The starting design is a 63-residue minibinder, modelled with a strand, a long loop and a helix lying against its target, an oomycete protein containing a phosphotyrosine protein phosphatase I domain. All structures and binding effects here are computed predictions, not experimental findings.

Target: MVGVLFLCLGNICRSPAAEGVFKGLVARDGKMSAYDIDSCGTGGGASNWYKPNGFSYHEGDSADSRMKKEAKKRGYTLSSKSRPLTPEDLRRFDHIICMDSNNVRAVHEAATFWAPSTLRSPRPRSPS

Starting binder: QKEKIVVPLIYVGEKNGEPVYRQIYLDGTSEYVLESQAIDYDKNGDLDDDEMPKFIEVMEKLF

The binder's first strand pairs with the target backbone at C98, and its loop runs past target S101, D100 and R14. Along the helix and tail, binder F55, I56, M59 and F63 cover a largely hydrophobic surface that includes target A17, V21 and M67, while acidic side chains meet target R66 and R74. This design is the first baseline, and each mutant is built on and compared with the baseline of the moment.

## Positions 6, 44 and 55

Q: What does V6A/N44D/F55P do?

A: It is predicted to destabilize the complex severely, and no reliable pose emerges. Binder V6 and N44 only graze the target, whereas F55 rests against target R14, A17, M67 and M99. Proline removes that ring and tends to break helices, making F55P the likeliest culprit.

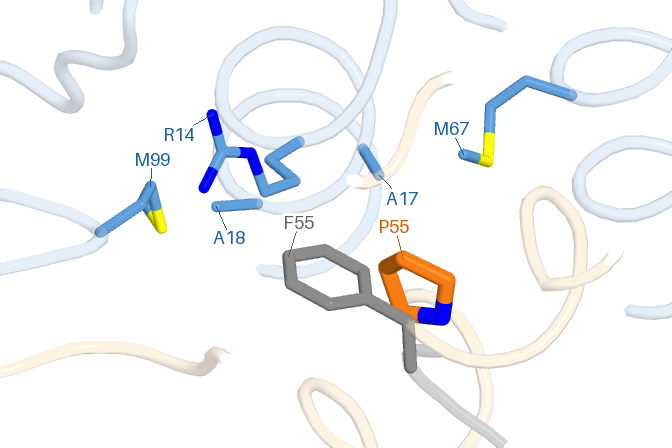
F55P near target R14, A17, M67 and M99, with the old side chain gray, the new one orange and target residues blue. Here and below, any dashes link polar atoms that lie close in one sampled model; a bond that most other predictions lack is treated as absent in the text.

## Positions 6 and 56

Q: How does V6A/I56Y fare?

A: Computed binding is essentially unchanged, so the baseline stays. Binder Y56 keeps the isoleucine's contacts, reaches target A17 and V21, and hydrogen-bonds to the target M67 backbone. Binder position 6 remains peripheral. There seems to be room for a ring at 56, without an evident payoff.

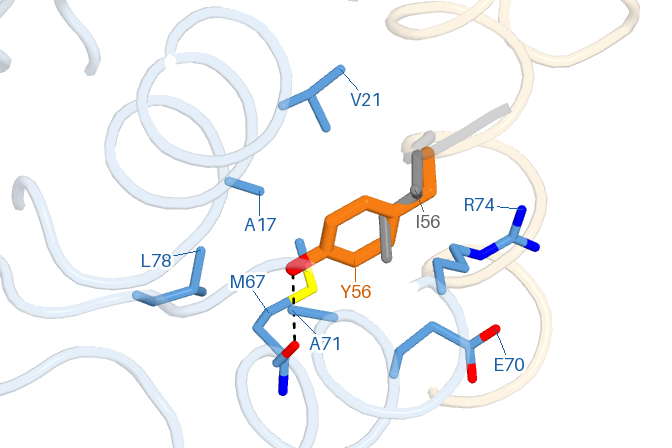
I56Y among target A17, V21, M67 and R74.

## Positions 41, 53 and 60

Q: What comes of Y41W/P53I/E60K?

A: The modelled interface holds about level, and the swaps are set aside. Binder W41 covers target R14 and D100 as tyrosine did, and binder I53 extends to target R74. Binder K60 gives up the salt bridge to target R74 and hydrogen bond to target Y76, so these are either dispensable or compensated.

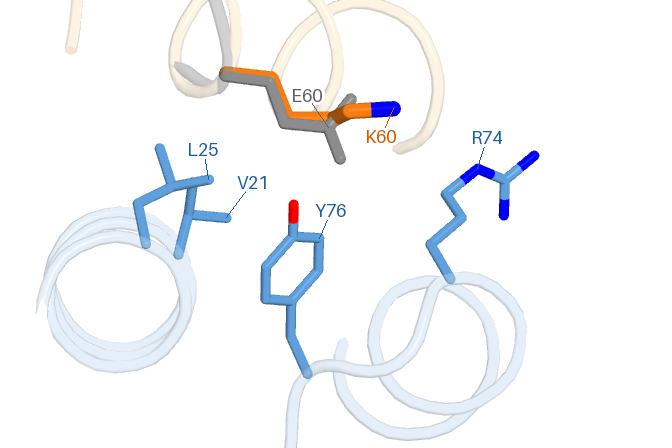
E60K beside target R74 and Y76.

## Positions 41, 52 and 55

Q: And Y41K/M52P/F55P?

A: Computed binding drops steeply, leaving no trustworthy pose. In the baseline, binder Y41 lies on target R14 and D100, and binder M52 on target R66 and M67. Replacing both along with F55 strips away much packing surface, and the prolines probably disrupt the helix.

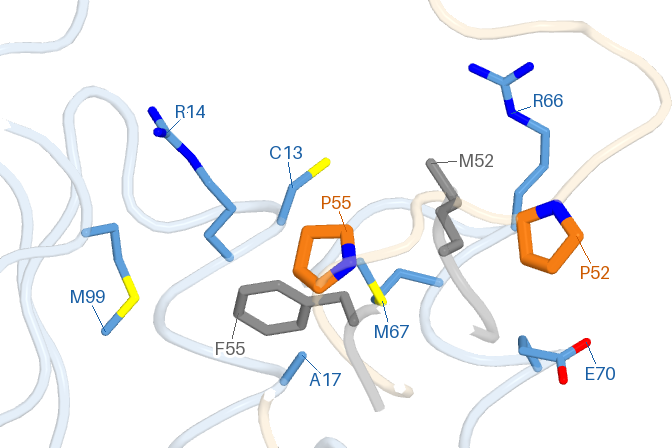
F55P and M52P near target R14, A17, R66 and M67.

## Positions 8 and 39

Q: What happens with P8A/I39T?

A: The modelled interface improves, and this becomes the baseline. Binder T39 adds a backbone-to-backbone hydrogen bond with target S101, and binder V6 settles against target D100. Binder A8 makes as little contact as proline did, though alanine may let the strand adopt a more regular shape. Neither swap can claim the gain alone.

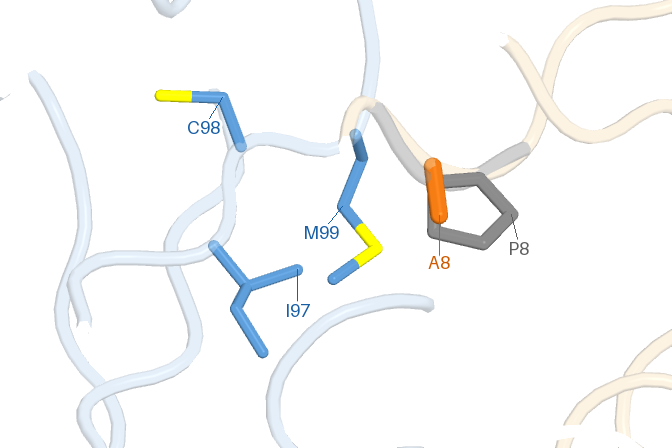
P8A alongside target I97, C98 and M99.

## Positions 21, 59 and 63

Q: Where does Y21W/M59L/F63H lead?

A: It is predicted to impair binding and is dropped. Binder W21 gains packing on target V104, and binder L59 on target A17, but binder H63 loses the phenylalanine's contact with target F6 and V21. A smaller, polar ring plausibly suits this greasy patch less well.

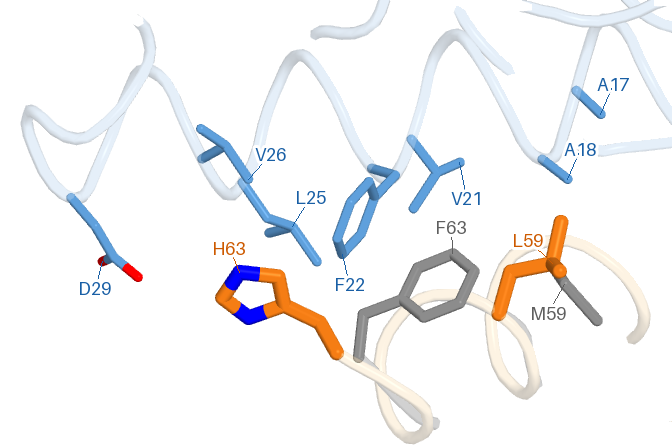
F63H and M59L by target A17, A18, V21, F22 and L25.

## Positions 8, 11 and 47

Q: What is the effect of A8R/Y11K/L47A?

A: The swaps are predicted to diminish binding sharply, and the binder cannot be placed with confidence. Binder Y11 had leaned on the target's tail around P124, and binder L47 on target R14. Losing that bulk could hurt, as could putting arginine near the hydrophobic target I97 and M99.

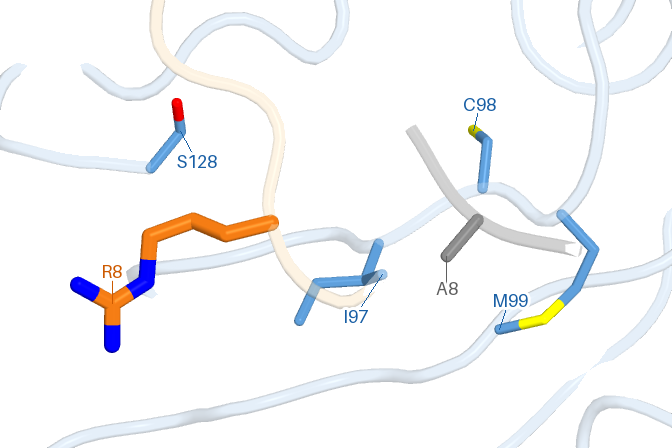
A8R near target I97, C98 and M99, with the mutant overlaid on the baseline pose.

## Positions 35 and 60

Q: What does E35H/E60D change?

A: Predicted binding stays about the same, as does the baseline. Binder H35 still touches target H108 but loses the glutamate's hydrogen bond there and its packing on target V104. Binder D60, though shorter than glutamate, keeps the polar links to target R74 and Y76.

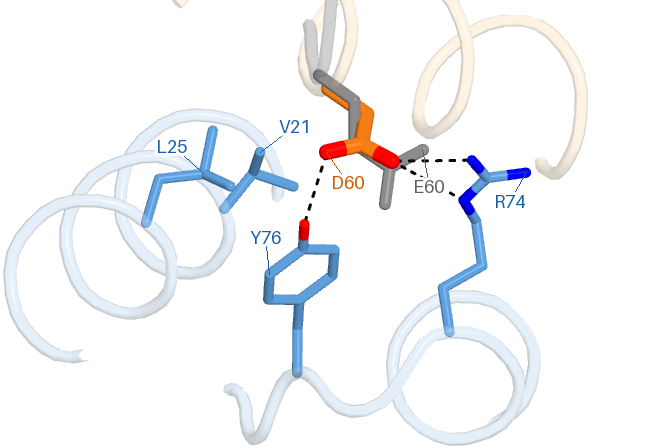
E60D next to target R74 and Y76.

## Positions 40, 44 and 45

Q: How does D40S/N44D/G45D turn out?

A: Computed binding goes up, and all three swaps join the baseline. Binder S40 preserves the backbone hydrogen bond to target S101. Binder D44 and D45 make no lasting target contact in this model, where their predecessors only brushed target R14. The contacts do not explain the gain.

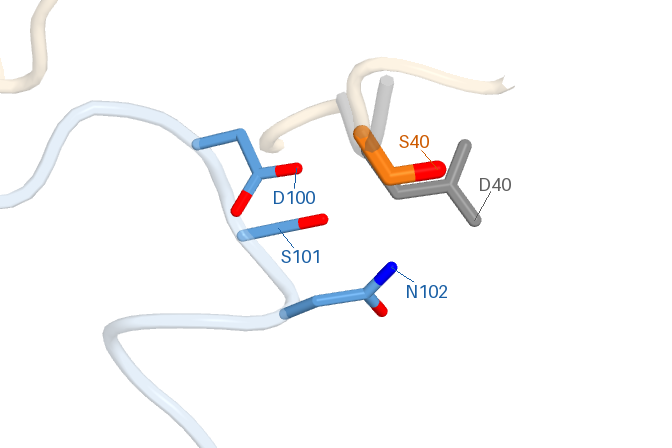
D40S beside target D100, S101 and N102.

## Positions 9, 53 and 55

Q: What about L9V/P53Y/F55Y?

A: The modelled interface deteriorates badly, and the mutant is discarded. Binder V9 keeps the strand pairing, and binder Y53 hydrogen-bonds to target R74. Binder Y55 bonds to the target R14 backbone but leaves target A18 and M99. Meanwhile, binder loop residues 39 to 41 lose backbone hydrogen bonds to target S101 and D100, which may outweigh the additions.

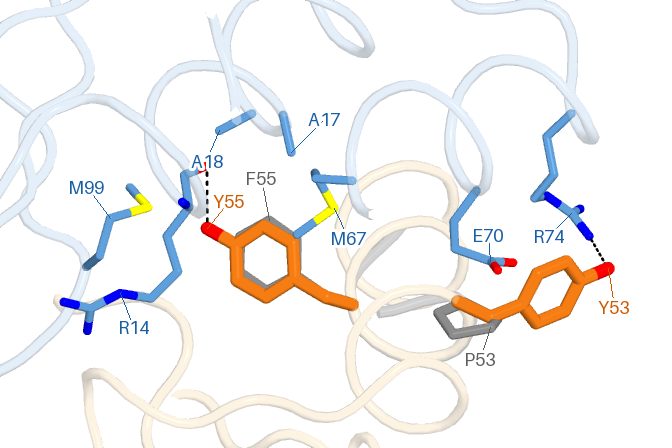
F55Y and P53Y among target R14, A17, M67, E70 and R74.

## Positions 8, 40 and 55

Q: What follows from A8G/S40D/F55H?

A: Computed binding falls a long way, so the baseline stands. Binder G8 gains a backbone bond with target M99, and binder D40 a salt bridge with target R105. Binder H55 bonds to the target R14 backbone but abandons target A17, A18 and M99, suggesting histidine fills this pocket poorly. Binder Y41 also loses its backbone bond to target D100.

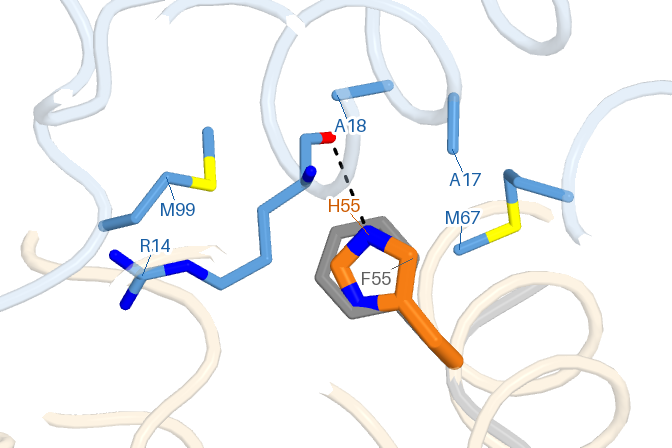
F55H near target R14, A17, A18, M67 and M99.

## Positions 9, 10 and 39

Q: How does the complex respond to L9F/I10V/T39S?

A: The mutant is predicted to destabilize it greatly and is not kept. Binder F9 spreads onto target S101 and V104, but the shorter binder V10 no longer rests on target I97. Binder S39 loses the backbone-to-backbone bond with target S101, and binder Y41 lets go of target D100. A loosened loop may again be the cost.

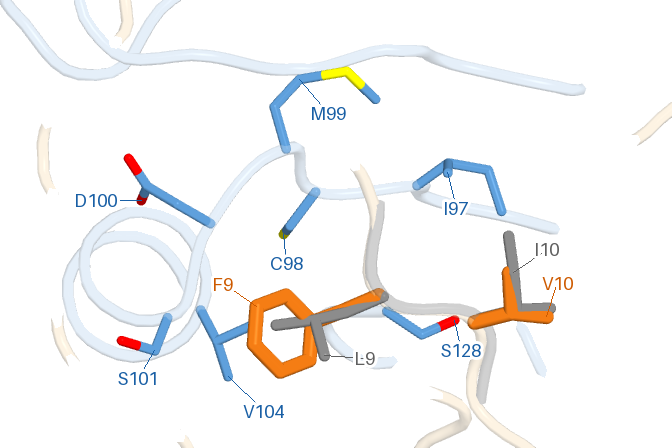
L9F and I10V along target I97, C98, D100, S101 and V104.

## Positions 48, 55 and 57

Q: What does D48P/F55Y/E57D bring?

A: It is predicted to boost binding and becomes the baseline. Binder Y55 again trades packing on target A18 and M99 for a hydrogen bond to the target R14 backbone, this time with the loop's bonds intact. Binder D57 forms a salt bridge with target R74 that the glutamate was not holding, and binder D44 now engages target L9 and R14. Binder P48 stays off the target but may stiffen the approach to the helix.

The credit cannot be divided, but tyrosine at 55 is evidently acceptable. The poor prediction for L9V/P53Y/F55Y therefore probably involves the accompanying swaps.

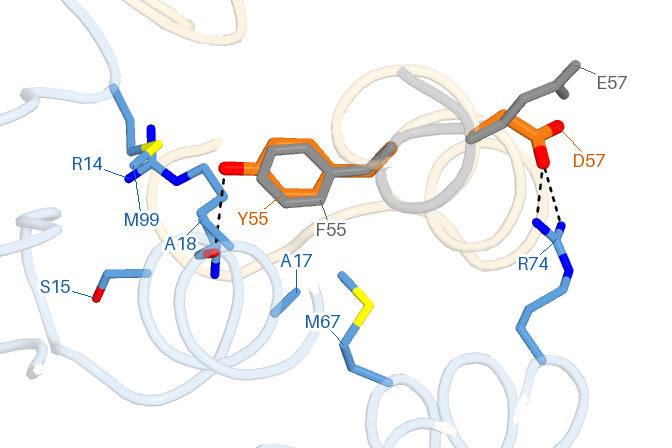
F55Y and E57D with target R14, A17, M67 and R74.

## Positions 40, 41 and 53

Q: What results from S40P/Y41R/P53V?

A: Predicted binding is heavily impaired, and the swaps are left behind. Binder P40, which has no backbone NH, loses the hydrogen bond to target S101. Binder R41 loses the backbone bond to target D100 and the packing on target R14, whose positive charge may repel it. Binder V53 drops a backbone bond to target R74.

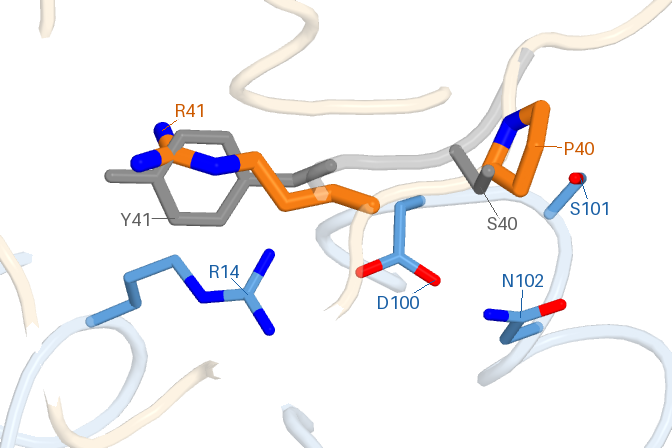
Y41R and S40P near target R14, D100, S101 and N102.

## Positions 40, 49 and 59

Q: How does S40D/D49A/M59E play out?

A: Computed binding plunges, with no dependable pose, and the baseline is retained. Alanine cannot make binder D49's salt bridge with target R66. Binder M59 had covered target A18 and V21, and burying a charge on such a nonpolar surface is likely to be costly.

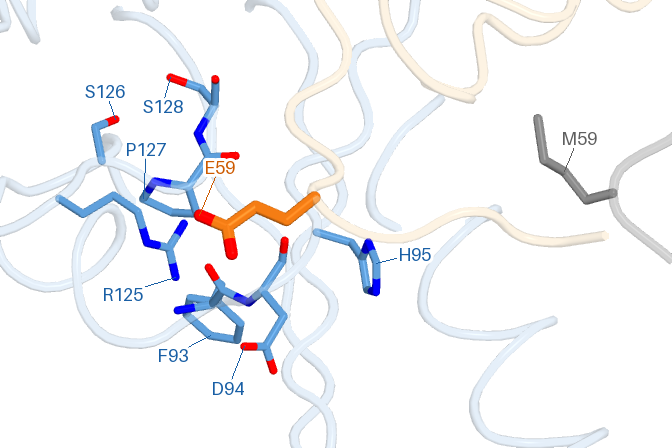
M59E in the mutant overlaid on the baseline pose, with target F93, D94, H95 and R125 drawn.

## Positions 8 and 45

Q: What is the verdict on A8M/D45E?

A: The modelled interface deteriorates, so neither swap is kept. Binder M8 gains packing on target F6, I97 and M99. Binder D45 has by now come to hydrogen-bond with the target G10 backbone and touch target I12, and E45 does both while reaching target L9 and R14. However, binder Y41 stops packing on target R14 and D100, perhaps because the loop rearranges.

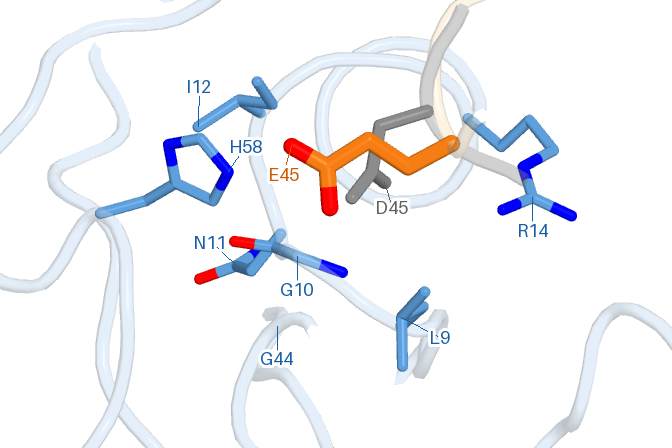
D45E beside target L9, G10, I12 and R14.

## Positions 38, 49 and 52

Q: What happens under A38N/D49V/M52W?

A: It is predicted to diminish binding substantially and is rejected. Binder V49 forfeits the salt bridge with target R66, while the bulky binder W52 spreads to target C13 and D64. The pose shifts, possibly to accommodate that ring. Although binder N38 now contacts target S101, binder T39 and S40 lose backbone bonds to it.

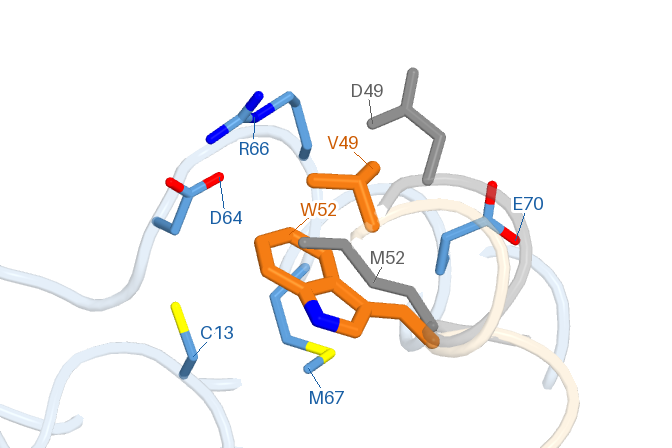
M52W and D49V near target C13, D64, R66 and M67.

## Positions 6, 7 and 45

Q: Where does V6P/V7I/D45G land?

A: Computed binding goes down markedly, leaving the baseline in place. Binder P6 and I7 contact the target much as the valines did. Binder G45 gains a backbone bond to target R14 but loses the aspartate's hold on target G10 and I12. Binder Y41 again stops packing on target R14 and D100, suggesting that D45 helps position this loop.

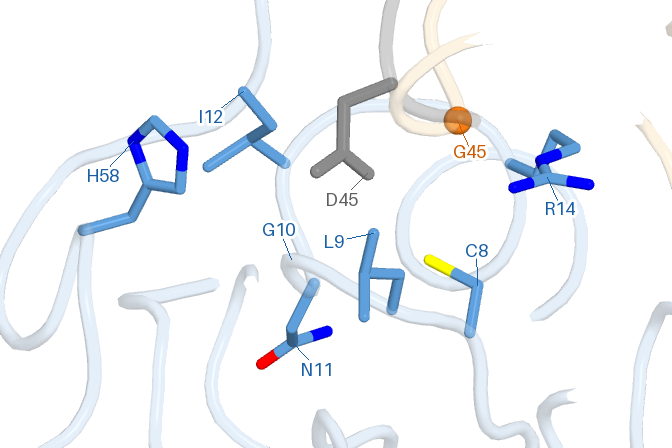
D45G near target G10, I12 and R14.

## What this target wants

The best design carries P8A/I39T/D40S/N44D/G45D/D48P/F55Y/E57D. It has a confidently modelled interface and is predicted to bind far better than the start.

Final binder: QKEKIVVALIYVGEKNGEPVYRQIYLDGTSEYVLESQATSYDKDDDLPDDEMPKYIDVMEKLF

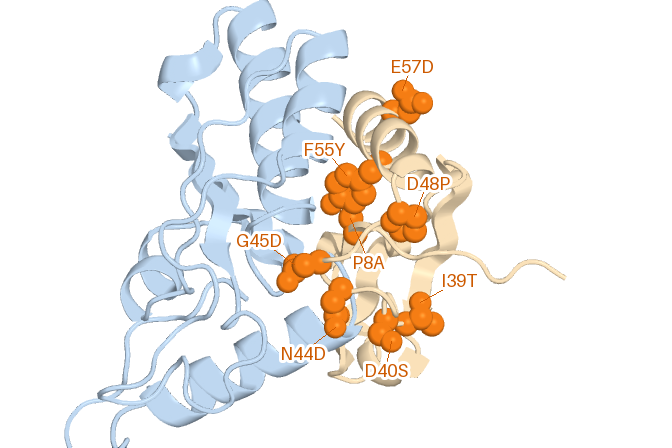
The final complex, with the target pale blue, the binder pale orange and side chains that differ from the start as orange spheres.

Since swaps came in groups, preferences at single positions are inferences. The predictions favor keeping binder L9 paired with target C98 and the loop anchored, with binder T39 and S40 bonded to target S101, an aromatic residue at 41 over target R14 and D100, and aspartate at 45 by target G10 and I12. Losing these loop contacts repeatedly accompanies weaker computed binding, even when new contacts appear elsewhere.

Along the binder's helix and tail, the predictions favor methionine at 52, tyrosine or phenylalanine at 55, a large hydrophobic or aromatic residue at 56, a nonpolar one at 59 and phenylalanine at 63. Acids at 49 and 57 complement target R66 and R74, while position 60 appears more forgiving.

They disfavor proline at binder positions 40, 52 and 55, basic residues at 41, histidine at 55 or 63, tryptophan at 52 and a charge at 59.